Student: The target is ribosome-binding factor A from Candidatus Niyogibacteria.
Target sequence: MANAKRSERAQTLILKLAADFIERDINPKETVTTVTRVELSPGMKEARVFISVWPDSREPEVLGLLKEAKRDFYEYMKKNFKIKYMPVFDFKADGGERARQKIEEILKNSK
Starting binder, a minibinder: MSEERRERLRVILRQFRKTLRKLIRILKRSGADKEEQAEEARQYMALQLAYLEEFLEEAEEDE

This is the structural model for those sequences.
Amino acid sequence: MANAKRSERAQTLILKLAADFIERDINPKETVTTVTRVELSPGMKEARVFISVWPDSREPEVLGLLKEAKRDFYEYMKKNFKIKYMPVFDFKADGGERARQKIEEILKNSK
Amino acid sequence: MSEERRERLRVILRQFRKTLRKLIRILKRSGADKEEQAEEARQYMALQLAYLEEFLEEAEEDE
């Protein structure tokens, strides 16, 4: 119970901080990047940060920039995310399959 | 909705607003491929809305 709430708080803060970092340091011109969700492994040893990029063709570029900035992001997190043991962060593209199916449902029901 | 879920919602909405503003700014500057970019942008914003809907459904299930 308490560990689940601590994990939720960590997910929310990681999402916020990652979005802020990307907006300031990663955001190439003529692109938009959104942090859609965060997955934490048990014990918060690993954190996967999922992103969605517009336009789709620029997604590999943004992921490459994030890979190059991993050390900068880690140092940013050390200053802003107060936790005893910092997770290992990894950036992933969000495929959005469930979300795309949800779009179809929403559009269908609004008619 | 729990206070933790409300905080996550605030973070999501803040990001959504910034995303929409930037997308609109880019589209206003678009040239010859404006219609294709606009369609891609509509699809992207619909996708972001779907992510928000998934969060809201999960928040309701936990309450």
Every structure and binding effect discussed here is computed; none has been measured.

The first round makes four edits: R8N, T19N and L23Y on the binder's helix 1, and E40Y on its helix 2. In the parent, Arg8 hydrogen-bonds to the target's Gln11, Thr12 and the backbone of Glu8. Thr19 packs against target Val32 and hydrogen-bonds to Thr34, Leu23 covers Val32 and Trp54, and Glu40 lies against Trp54. What happens?

Tutor: Predicted binding is much weaker, so the parent stays. Asn8 keeps only Thr12. Asn19 and Tyr23 hold their old partners, but Tyr40 finds no lasting contact on the target. Losing the cover over Trp54 at position 40 may contribute, though four edits together can't be untangled.

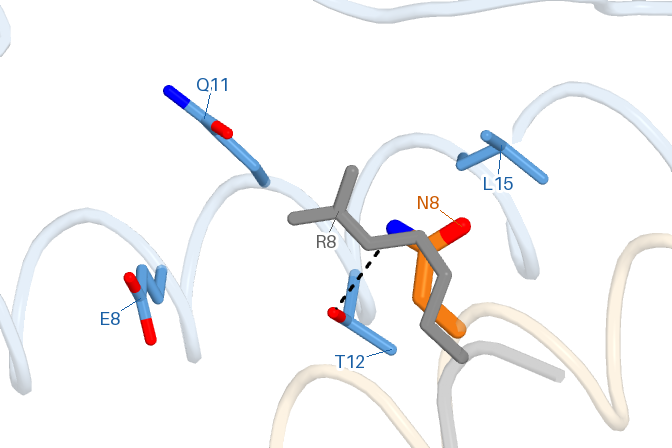
Close-up of R8N, with the old side chain in gray, the new one in orange and target residues Glu8, Gln11, Thr12 and Leu15 in blue. Each close-up shows one of several predicted models, with close polar atoms joined by dashes; the text counts only contacts that most of the models share.

Student: The next round pairs R5Q on helix 1 with Y51D on helix 2. Arg5 forms a salt bridge with the target's Glu8. Tyr51 packs against target Thr36, Asp94 and Ala99, and hydrogen-bonds to Asp94. How does the pair do?

Tutor: It is a far poorer predicted binder, and the parent is kept. Gln5 is neutral and has no steady partner, while Asp51 sits near Asp94, negative beside negative. Either change could be responsible; this pair doesn't say which.

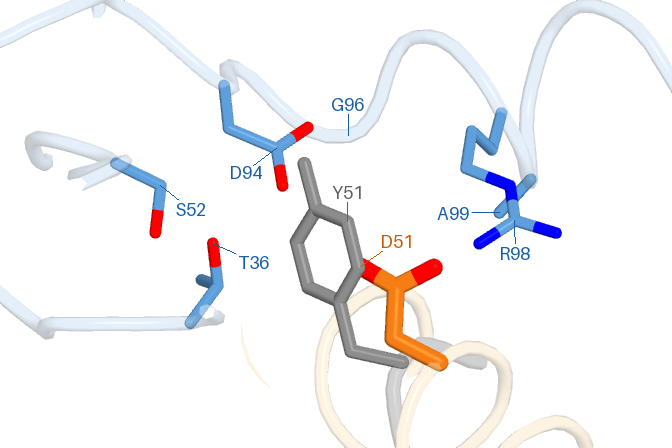
Close-up of Y51D with target residues Thr36, Ser52, Asp94, Gly96, Arg98 and Ala99.

Student: Now R8Y and I26P on helix 1, with Q37M and Q48M on helix 2. Arg8 has the polar contacts we covered. Ile26 packs against target Glu30 and Trp54, Gln37 only grazes Trp54, and Gln48 packs against Thr34 and hydrogen-bonds to Ser52. Does the parent change?

Tutor: No, the set ranks lower. Tyr8 makes new contacts, packing against the target's Gln11, Thr12 and Leu15 and hydrogen-bonding to the backbone of Val38. Pro26 and Met37 touch nothing steadily, and Met48 keeps Thr34 but loses Ser52. The missing nonpolar contact between position 26 and Trp54 is a likely part of the cost.

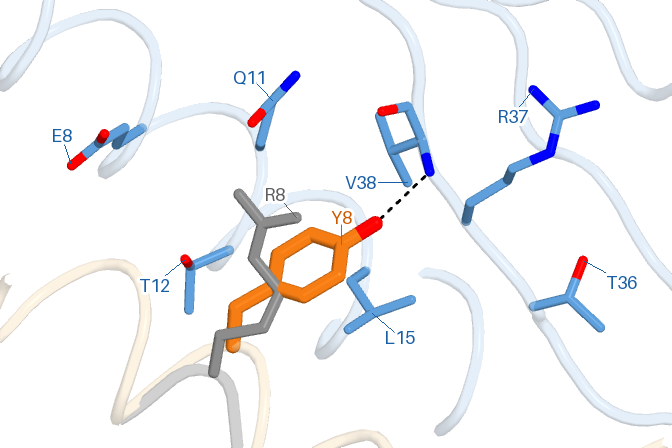
Close-up of R8Y with target residues Glu8, Gln11, Thr12, Leu15, Thr36, Arg37 and Val38.

Student: This round has R5H, R8Q and R14N on helix 1, plus A46F on helix 2. Arg5 and Arg8 are as before. Arg14 pairs with target Asp20 but also sits near the positive Lys16, and Ala46 just brushes Ile103. Where does it land?

Tutor: Level with the parent in predicted affinity, so nothing is carried forward. His5 barely meets Glu8, Gln8 retains Thr12, and Asn14 has no steady contact. Phe46, however, now packs against the target's Ile103. That nonpolar gain may offset the polar losses.

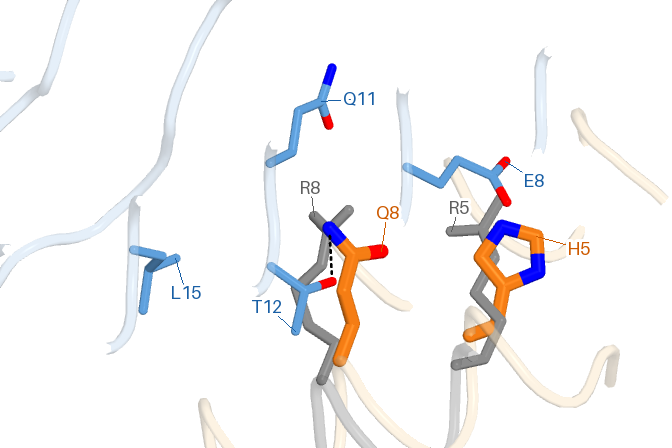
Close-up of R8Q and R5H with target residues Glu8, Gln11, Thr12 and Leu15.

Student: Next come E4M, E7N and L23E on helix 1, and A50I on helix 2. Glu4 pairs with target Arg9 and hydrogen-bonds to Thr12, Glu7 grazes Thr12, Leu23 covers Val32 and Trp54, and Ala50 packs against Ala99, Lys102 and Ile103. Is the complex more stable?

Tutor: The set is predicted to destabilize the complex strongly, and the parent stands. The model doesn't place this variant reliably, so its new contacts can't be read. A plausible contributor is L23E, which puts a charge where a nonpolar side chain met Val32 and Trp54.

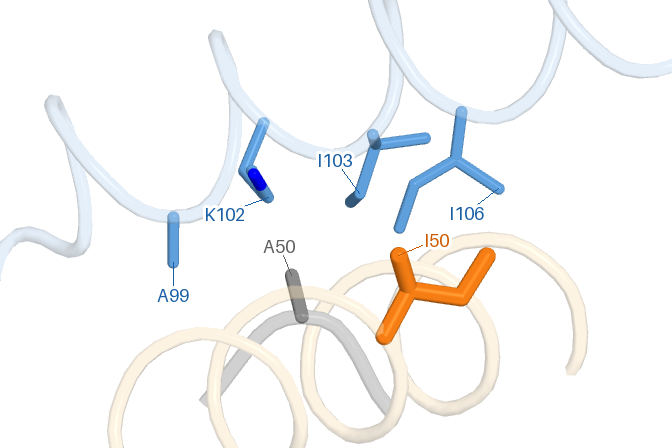
Close-up of A50I, the variant laid onto the earlier design's pose, with target residues Ala99, Lys102, Ile103 and Ile106.

Student: This round has two edits on helix 2, A46L and E54I. Ala46 only brushes target Ile103, and Glu54 packs against Arg98. What do they do?

Tutor: Predicted affinity is higher, and this design becomes the parent. Leu46 packs properly against Ile103, while Ile54 touches both Arg98 and Lys102. A larger nonpolar side chain probably suits Ile103 better than alanine does, but the two edits share the credit.

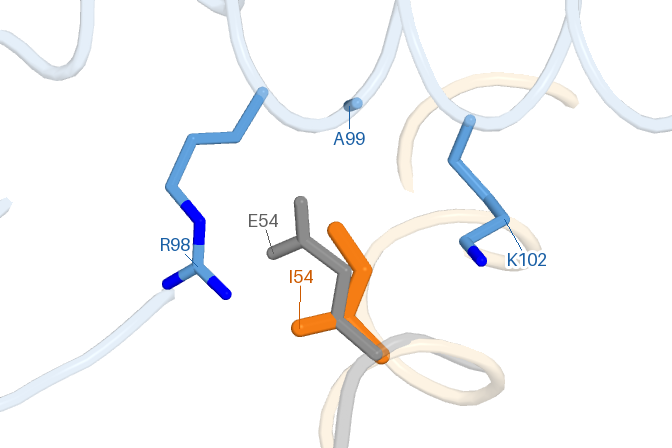
Close-up of E54I with target residues Arg98, Ala99 and Lys102.

Student: On that parent, the edits are E4D, V11L and I12L on helix 1, and Y44F on helix 2. Glu4 packs against target Glu8 and Arg9, Val11 against Leu15 and Lys16, and Ile12 barely meets Leu15. Tyr44 covers Val32, Thr34, Ser52, Val53 and Trp54, with hydrogen bonds to Thr34 and the backbone of Ser52. Does the set hold up?

Tutor: It is a better predicted binder, and all four edits are carried forward. Asp4 keeps its neighbors and adds a hydrogen bond from its own backbone to Thr12. Leu11 holds the same partners, and Leu12 now packs against Leu15. Phe44 gives up both hydrogen bonds but keeps every packing contact, which suggests that the aromatic ring matters more here than the hydroxyl.

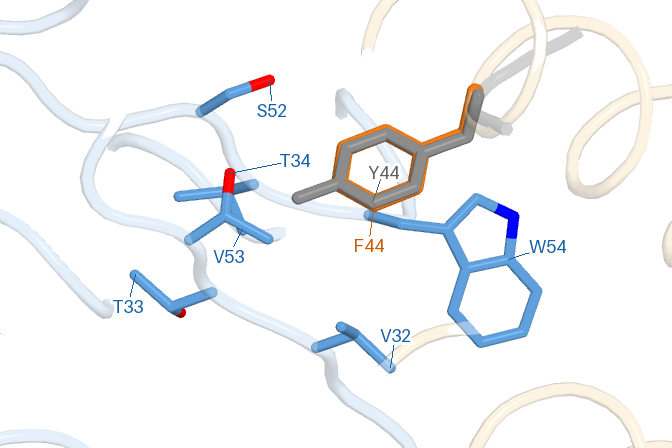
Close-up of Y44F with target residues Val32, Thr33, Thr34, Ser52, Val53 and Trp54.

Student: Now four helix 2 edits: L47A, Y51D, E53I and I54L. Leu47 packs against the target's Ala99 and Ile103, Tyr51 keeps its Thr36, Asp94 and Ala99 contacts, Glu53 touches Lys102 and Ile106, and Ile54 touches Arg98, Ala99 and Lys102. How does this compare?

Tutor: Predicted binding is weaker, so the parent stays. Ala47 only grazes Ala99, Asp51 again sits near Asp94, Ile53 has slight contacts, and Leu54 loses Ala99. Shrinking Leu47 removes nonpolar contact with Ile103, one likely cost among several possible ones.

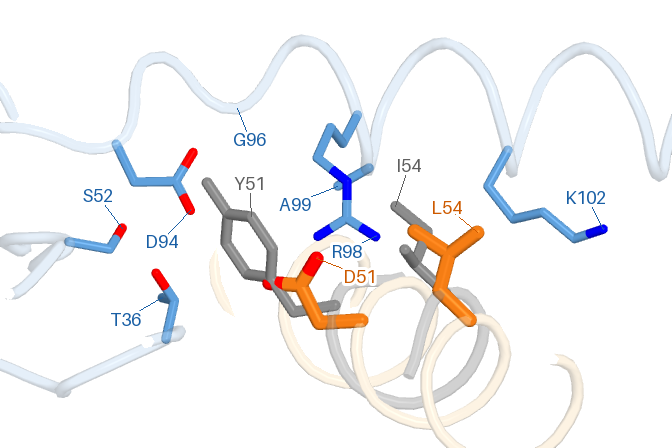
Close-up of Y51D and I54L with target residues Thr36, Ser52, Asp94, Gly96, Arg98, Ala99 and Lys102.

Student: The next edits are L23I on helix 1 and Q48R on helix 2. Leu23 rests on the target's Val32 and Trp54; Gln48 hydrogen-bonds to Thr34 and Ser52. Both swaps look modest. Are they?

Tutor: Not by the predictions: the pair ranks far lower, and the parent is unchanged. Yet Ile23 still meets Val32 and Trp54, and Arg48 keeps Ser52 and packs against Thr34. These local contacts don't explain so large a drop.

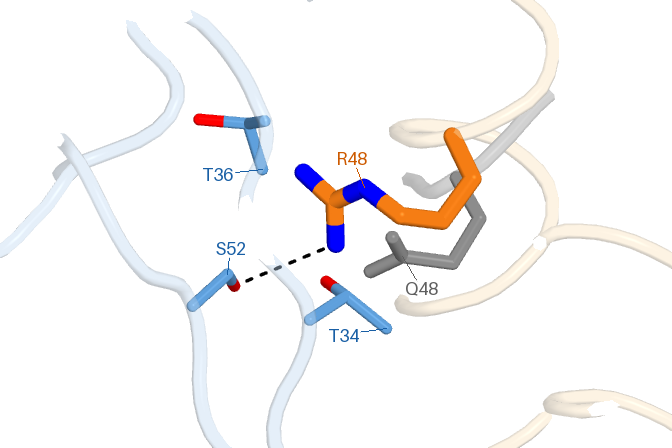
Close-up of Q48R with target residues Thr34, Thr36 and Ser52.

Student: This time it's K18D and L23A on helix 1, with L46V and E57N on helix 2. Lys18 pairs with target Glu23, Leu23 covers Val32 and Trp54, Leu46 packs against Ile103, and Glu57 pairs with Arg98 and Lys102. What is the result?

Tutor: Predicted affinity is much lower; the parent remains. Asp18 has no steady partner, Ala23 barely reaches Val32, Val46 still packs against Ile103, and Asn57 only grazes Lys102. Two salt bridges disappear with the charges that made them, which may account for part of the loss.

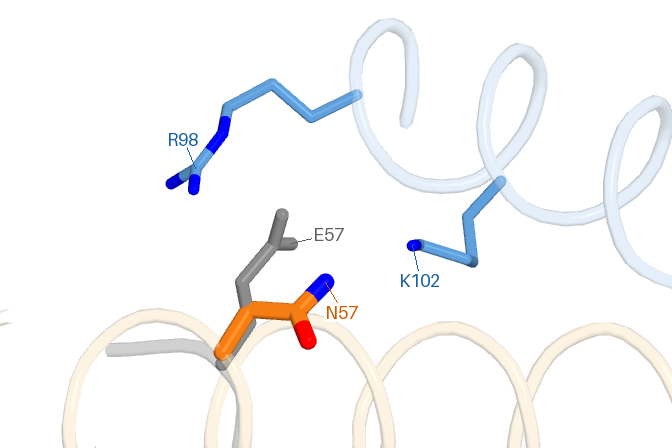
Close-up of E57N with target residues Arg98 and Lys102.

Student: Next are R5Y and T19M on helix 1, and Q37G and Y51H on helix 2. Arg5 pairs with target Glu8, Thr19 packs against Val32 and Thr34, Gln37 skims Trp54, and Tyr51 contacts Thr36, Asp94 and Ala99. Any gain?

Tutor: None; the complex is predicted to be strongly destabilized, and the parent is retained. The variant's placement is too uncertain to read any new contact, so the cause stays open.

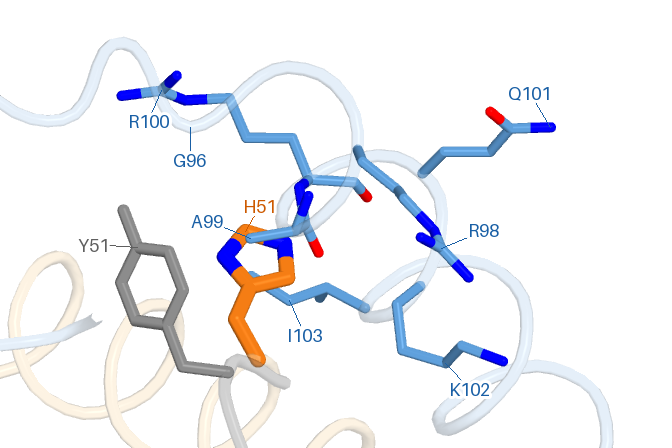
Close-up of Y51H, the variant laid onto the earlier design's pose, with target residues Gly96, Arg98, Ala99, Arg100, Gln101, Lys102 and Ile103.

Student: Now K18R, L23S and I26Q on helix 1, with A50F on helix 2. Lys18 pairs with target Glu23, Leu23 covers Val32 and Trp54, Ile26 packs against Glu30 and Trp54, and Ala50 sits on Ala99 and Lys102. Does it beat the parent?

Tutor: No, it is a much poorer predicted binder. Arg18 has no steady contact despite keeping the charge, and Ser23 reaches only Trp54. Gln26 keeps its neighbors and hydrogen-bonds to the backbone of Glu30, while Phe50 trades Lys102 for Ile103. Replacing Leu23 with a small polar side chain likely weakens the nonpolar contact.

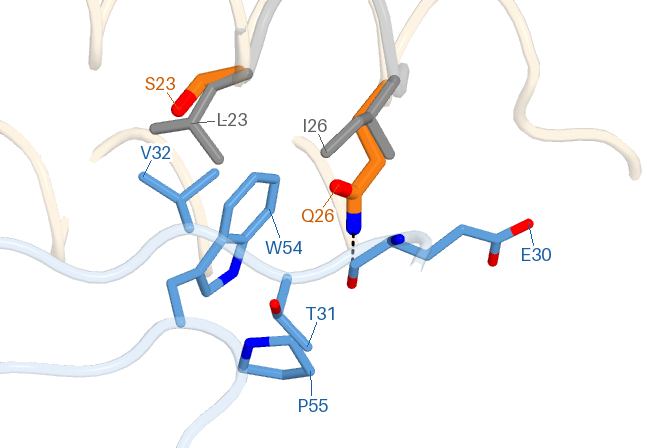
Close-up of I26Q and L23S with target residues Glu30, Thr31, Val32, Trp54 and Pro55.

Student: The following round has L11R and K22Q on helix 1, and L46N and E58P on helix 2. Leu11 packs against target Leu15 and Lys16. Lys22 packs against Val32 and hydrogen-bonds to the backbone of Thr31. Leu46 meets Ile103, and Glu58 pairs with Arg98. What then?

Tutor: Predicted binding is far weaker, and the parent stays. Again the model gives no dependable placement. Charged Arg11 and polar Asn46 both replace nonpolar side chains, which probably hurts, but the round can't weigh them separately.

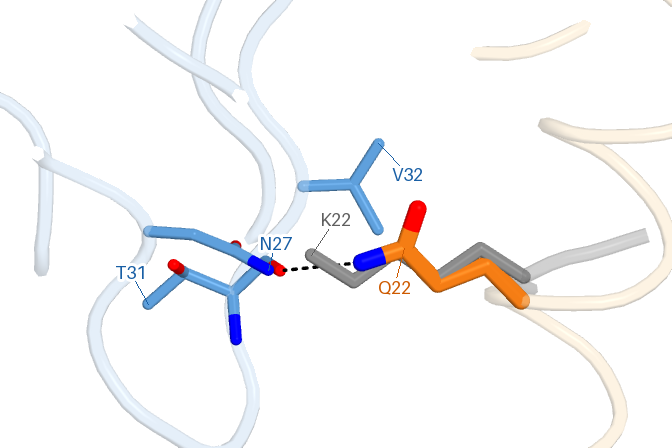
Close-up of K22Q with target residues Asn27, Thr31 and Val32.

Student: Two helix 1 edits now, R8I and L11D. In the current parent, Arg8 pairs with target Glu8, hydrogen-bonds to Thr12, and packs against Gln11, Thr12 and Leu15. Leu11 packs against Leu15 and Lys16. Could Asp11 exploit that lysine?

Tutor: It does form a salt bridge with Lys16, yet the pair ranks far lower and the parent holds. Asp11 loses Leu15, and Ile8 touches only Thr12. Ile8 has no polar group to replace the arginine's hydrogen bonds, which may be part of the cost.

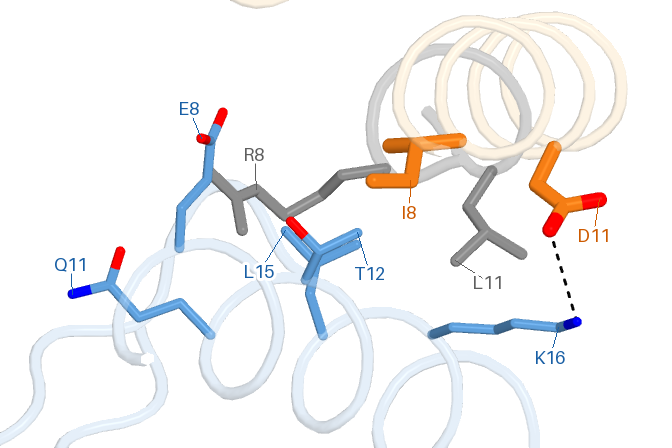
Close-up of R8I and L11D with target residues Glu8, Gln11, Thr12, Leu15 and Lys16.

Student: R5Q returns, this time with L12W, both on helix 1. Arg5 pairs with target Glu8, and Leu12 packs against Leu15. How does this one fare?

Tutor: Predicted affinity falls sharply, leaving the parent in place. Neither Gln5 nor Trp12 has a steady target contact, and the unedited Arg8 also loses Glu8. Tryptophan is much bulkier than leucine and may simply not fit there, but R5Q shares the round.

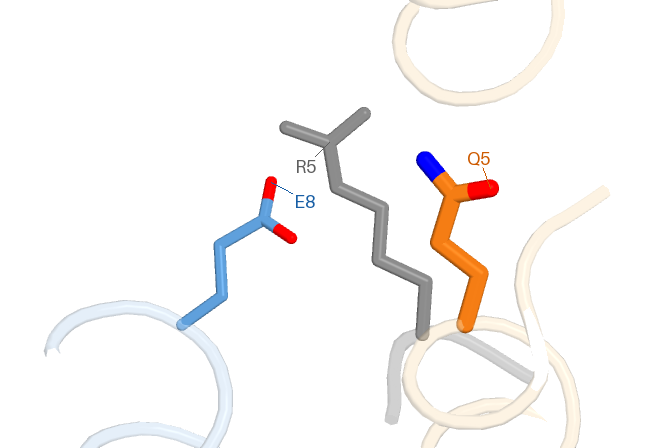
Close-up of R5Q with target residue Glu8.

Student: Next, E7N and K18Y on helix 1, and E40A and E58P on helix 2. Glu7 packs against target Thr12, Lys18 pairs with Glu23, Glu40 lies on Trp54, and Glu58 pairs with Arg98. Better or worse?

Tutor: Worse: the set is predicted to destabilize the complex, and the parent is kept. Tyr18 still packs against and hydrogen-bonds to Glu23, but Asn7 barely meets Thr12, and Ala40 and Pro58 have no steady contact. Uncharged Pro58 can't pair with Arg98, a plausible contributor.

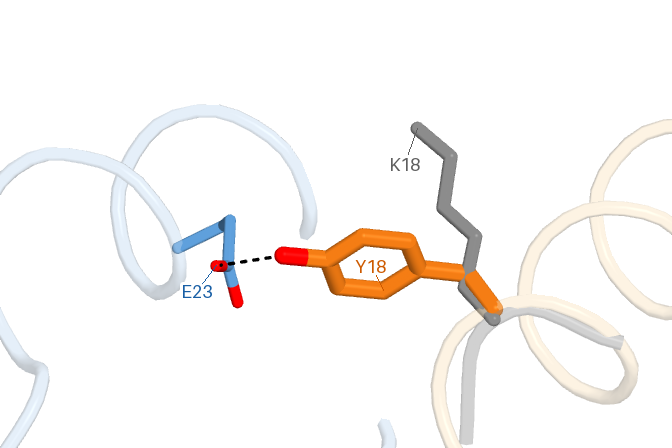
Close-up of K18Y with target residue Glu23.

Student: Here the edits are L12Y and K22L on helix 1, and L49N and A50V on helix 2. Leu12 packs against target Leu15, Lys22 against Val32 with a hydrogen bond to the backbone of Thr31, Leu49 against Ile106, and Ala50 against Ala99 and Lys102. What changes?

Tutor: Predicted binding becomes much weaker, so the parent stands. Tyr12 shifts to Thr36, Leu22 gains Trp54 but loses Thr31, and Val50 adds Ile103. Asn49 has no steady contact; a polar side chain is probably a poor match for Ile106.

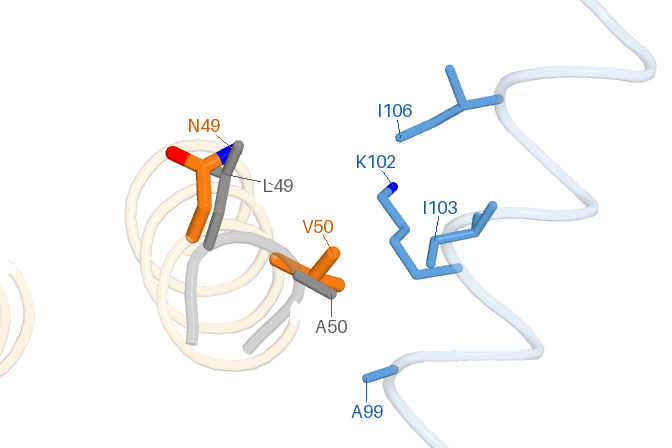
Close-up of A50V and L49N with target residues Ala99, Lys102, Ile103 and Ile106.

Student: This round combines R8T and T19A on helix 1 with Q48R and Y51D on helix 2. Arg8 pairs with target Glu8, Thr19 packs against Val32 and Thr34, Gln48 hydrogen-bonds to Thr34 and Ser52, and Tyr51 contacts Thr36, Asp94 and Ala99. Does it move the ranking?

Tutor: Hardly; it ranks about even with the parent, which stays. Thr8 keeps a hydrogen bond to Thr12, Ala19 only grazes its partners, Arg48 keeps Ser52, and Asp51 sits near Asp94. The contacts don't explain why these losses cost so little. Still, Q48R and Y51D evidently need not be costly in every combination.

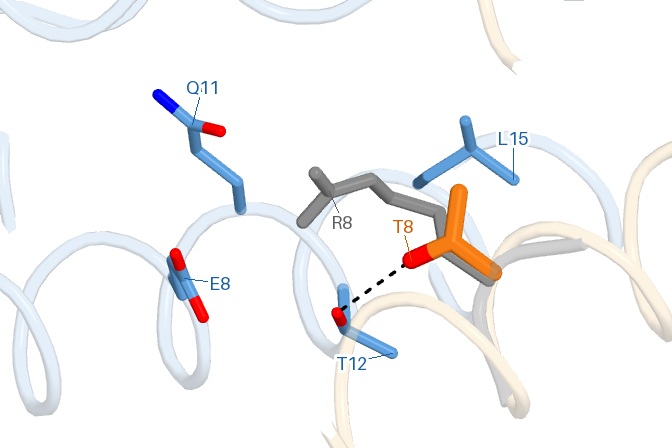
Close-up of R8T with target residues Glu8, Gln11, Thr12 and Leu15.

Student: So which design is the overall best?

Tutor: The parent carrying A46L, E54I, E4D, V11L, I12L and Y44F. It is a far better predicted binder than the start.
Final sequence: MSEDRRERLRLLLRQFRKTLRKLIRILKRSGADKEEQAEEARQFMLLQLAYLEIFLEEAEEDE

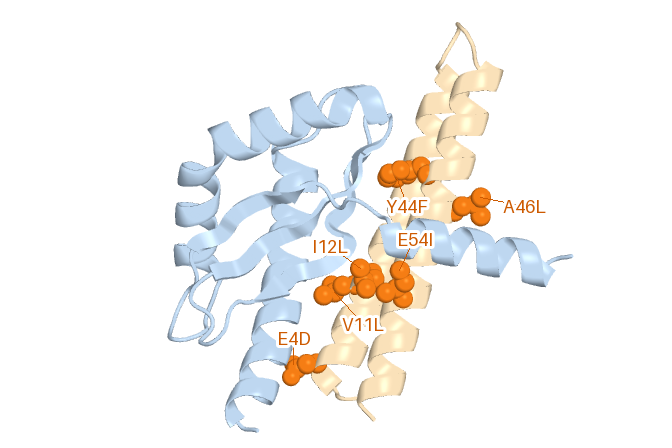
The whole final complex, with the target in pale blue, the binder in pale orange and the side chains that differ from the start as orange spheres.

Student: What does this target want from a binder?

Tutor: The predictions favor nonpolar side chains over its nonpolar patches. Leu23 and Phe44 cover Val32 and Trp54, Leu11 and Leu12 meet Leu15, and Leu46, Leu47 and Leu49 meet Ile103 and Ile106. Position 23 has the most consistent warning: Tyr, Glu, Ile, Ala and Ser all appear in rounds that fall sharply, though never alone. At 11, avoid charge; at 12, avoid bulky aromatics. Keep Ala50 small, since Ile, Phe and Val all come with large drops, again in mixed sets.

Around that core, match charges. Lys18 faces Glu23, and Glu57 and Glu58 face Arg98 and Lys102. Arg5 faces Glu8; Gln and Tyr there accompany large losses, but His is tolerated in one set. Lys22 is best kept for Val32 and Thr31.

Some positions look more forgiving. Gln or Thr at 8, Ala at 19, Arg at 48 and Asp at 51 each appear in a round that holds level, although other rounds with Q48R or Y51D rank lower. Because every round combines edits, these are leads for single-edit tests, not settled rules.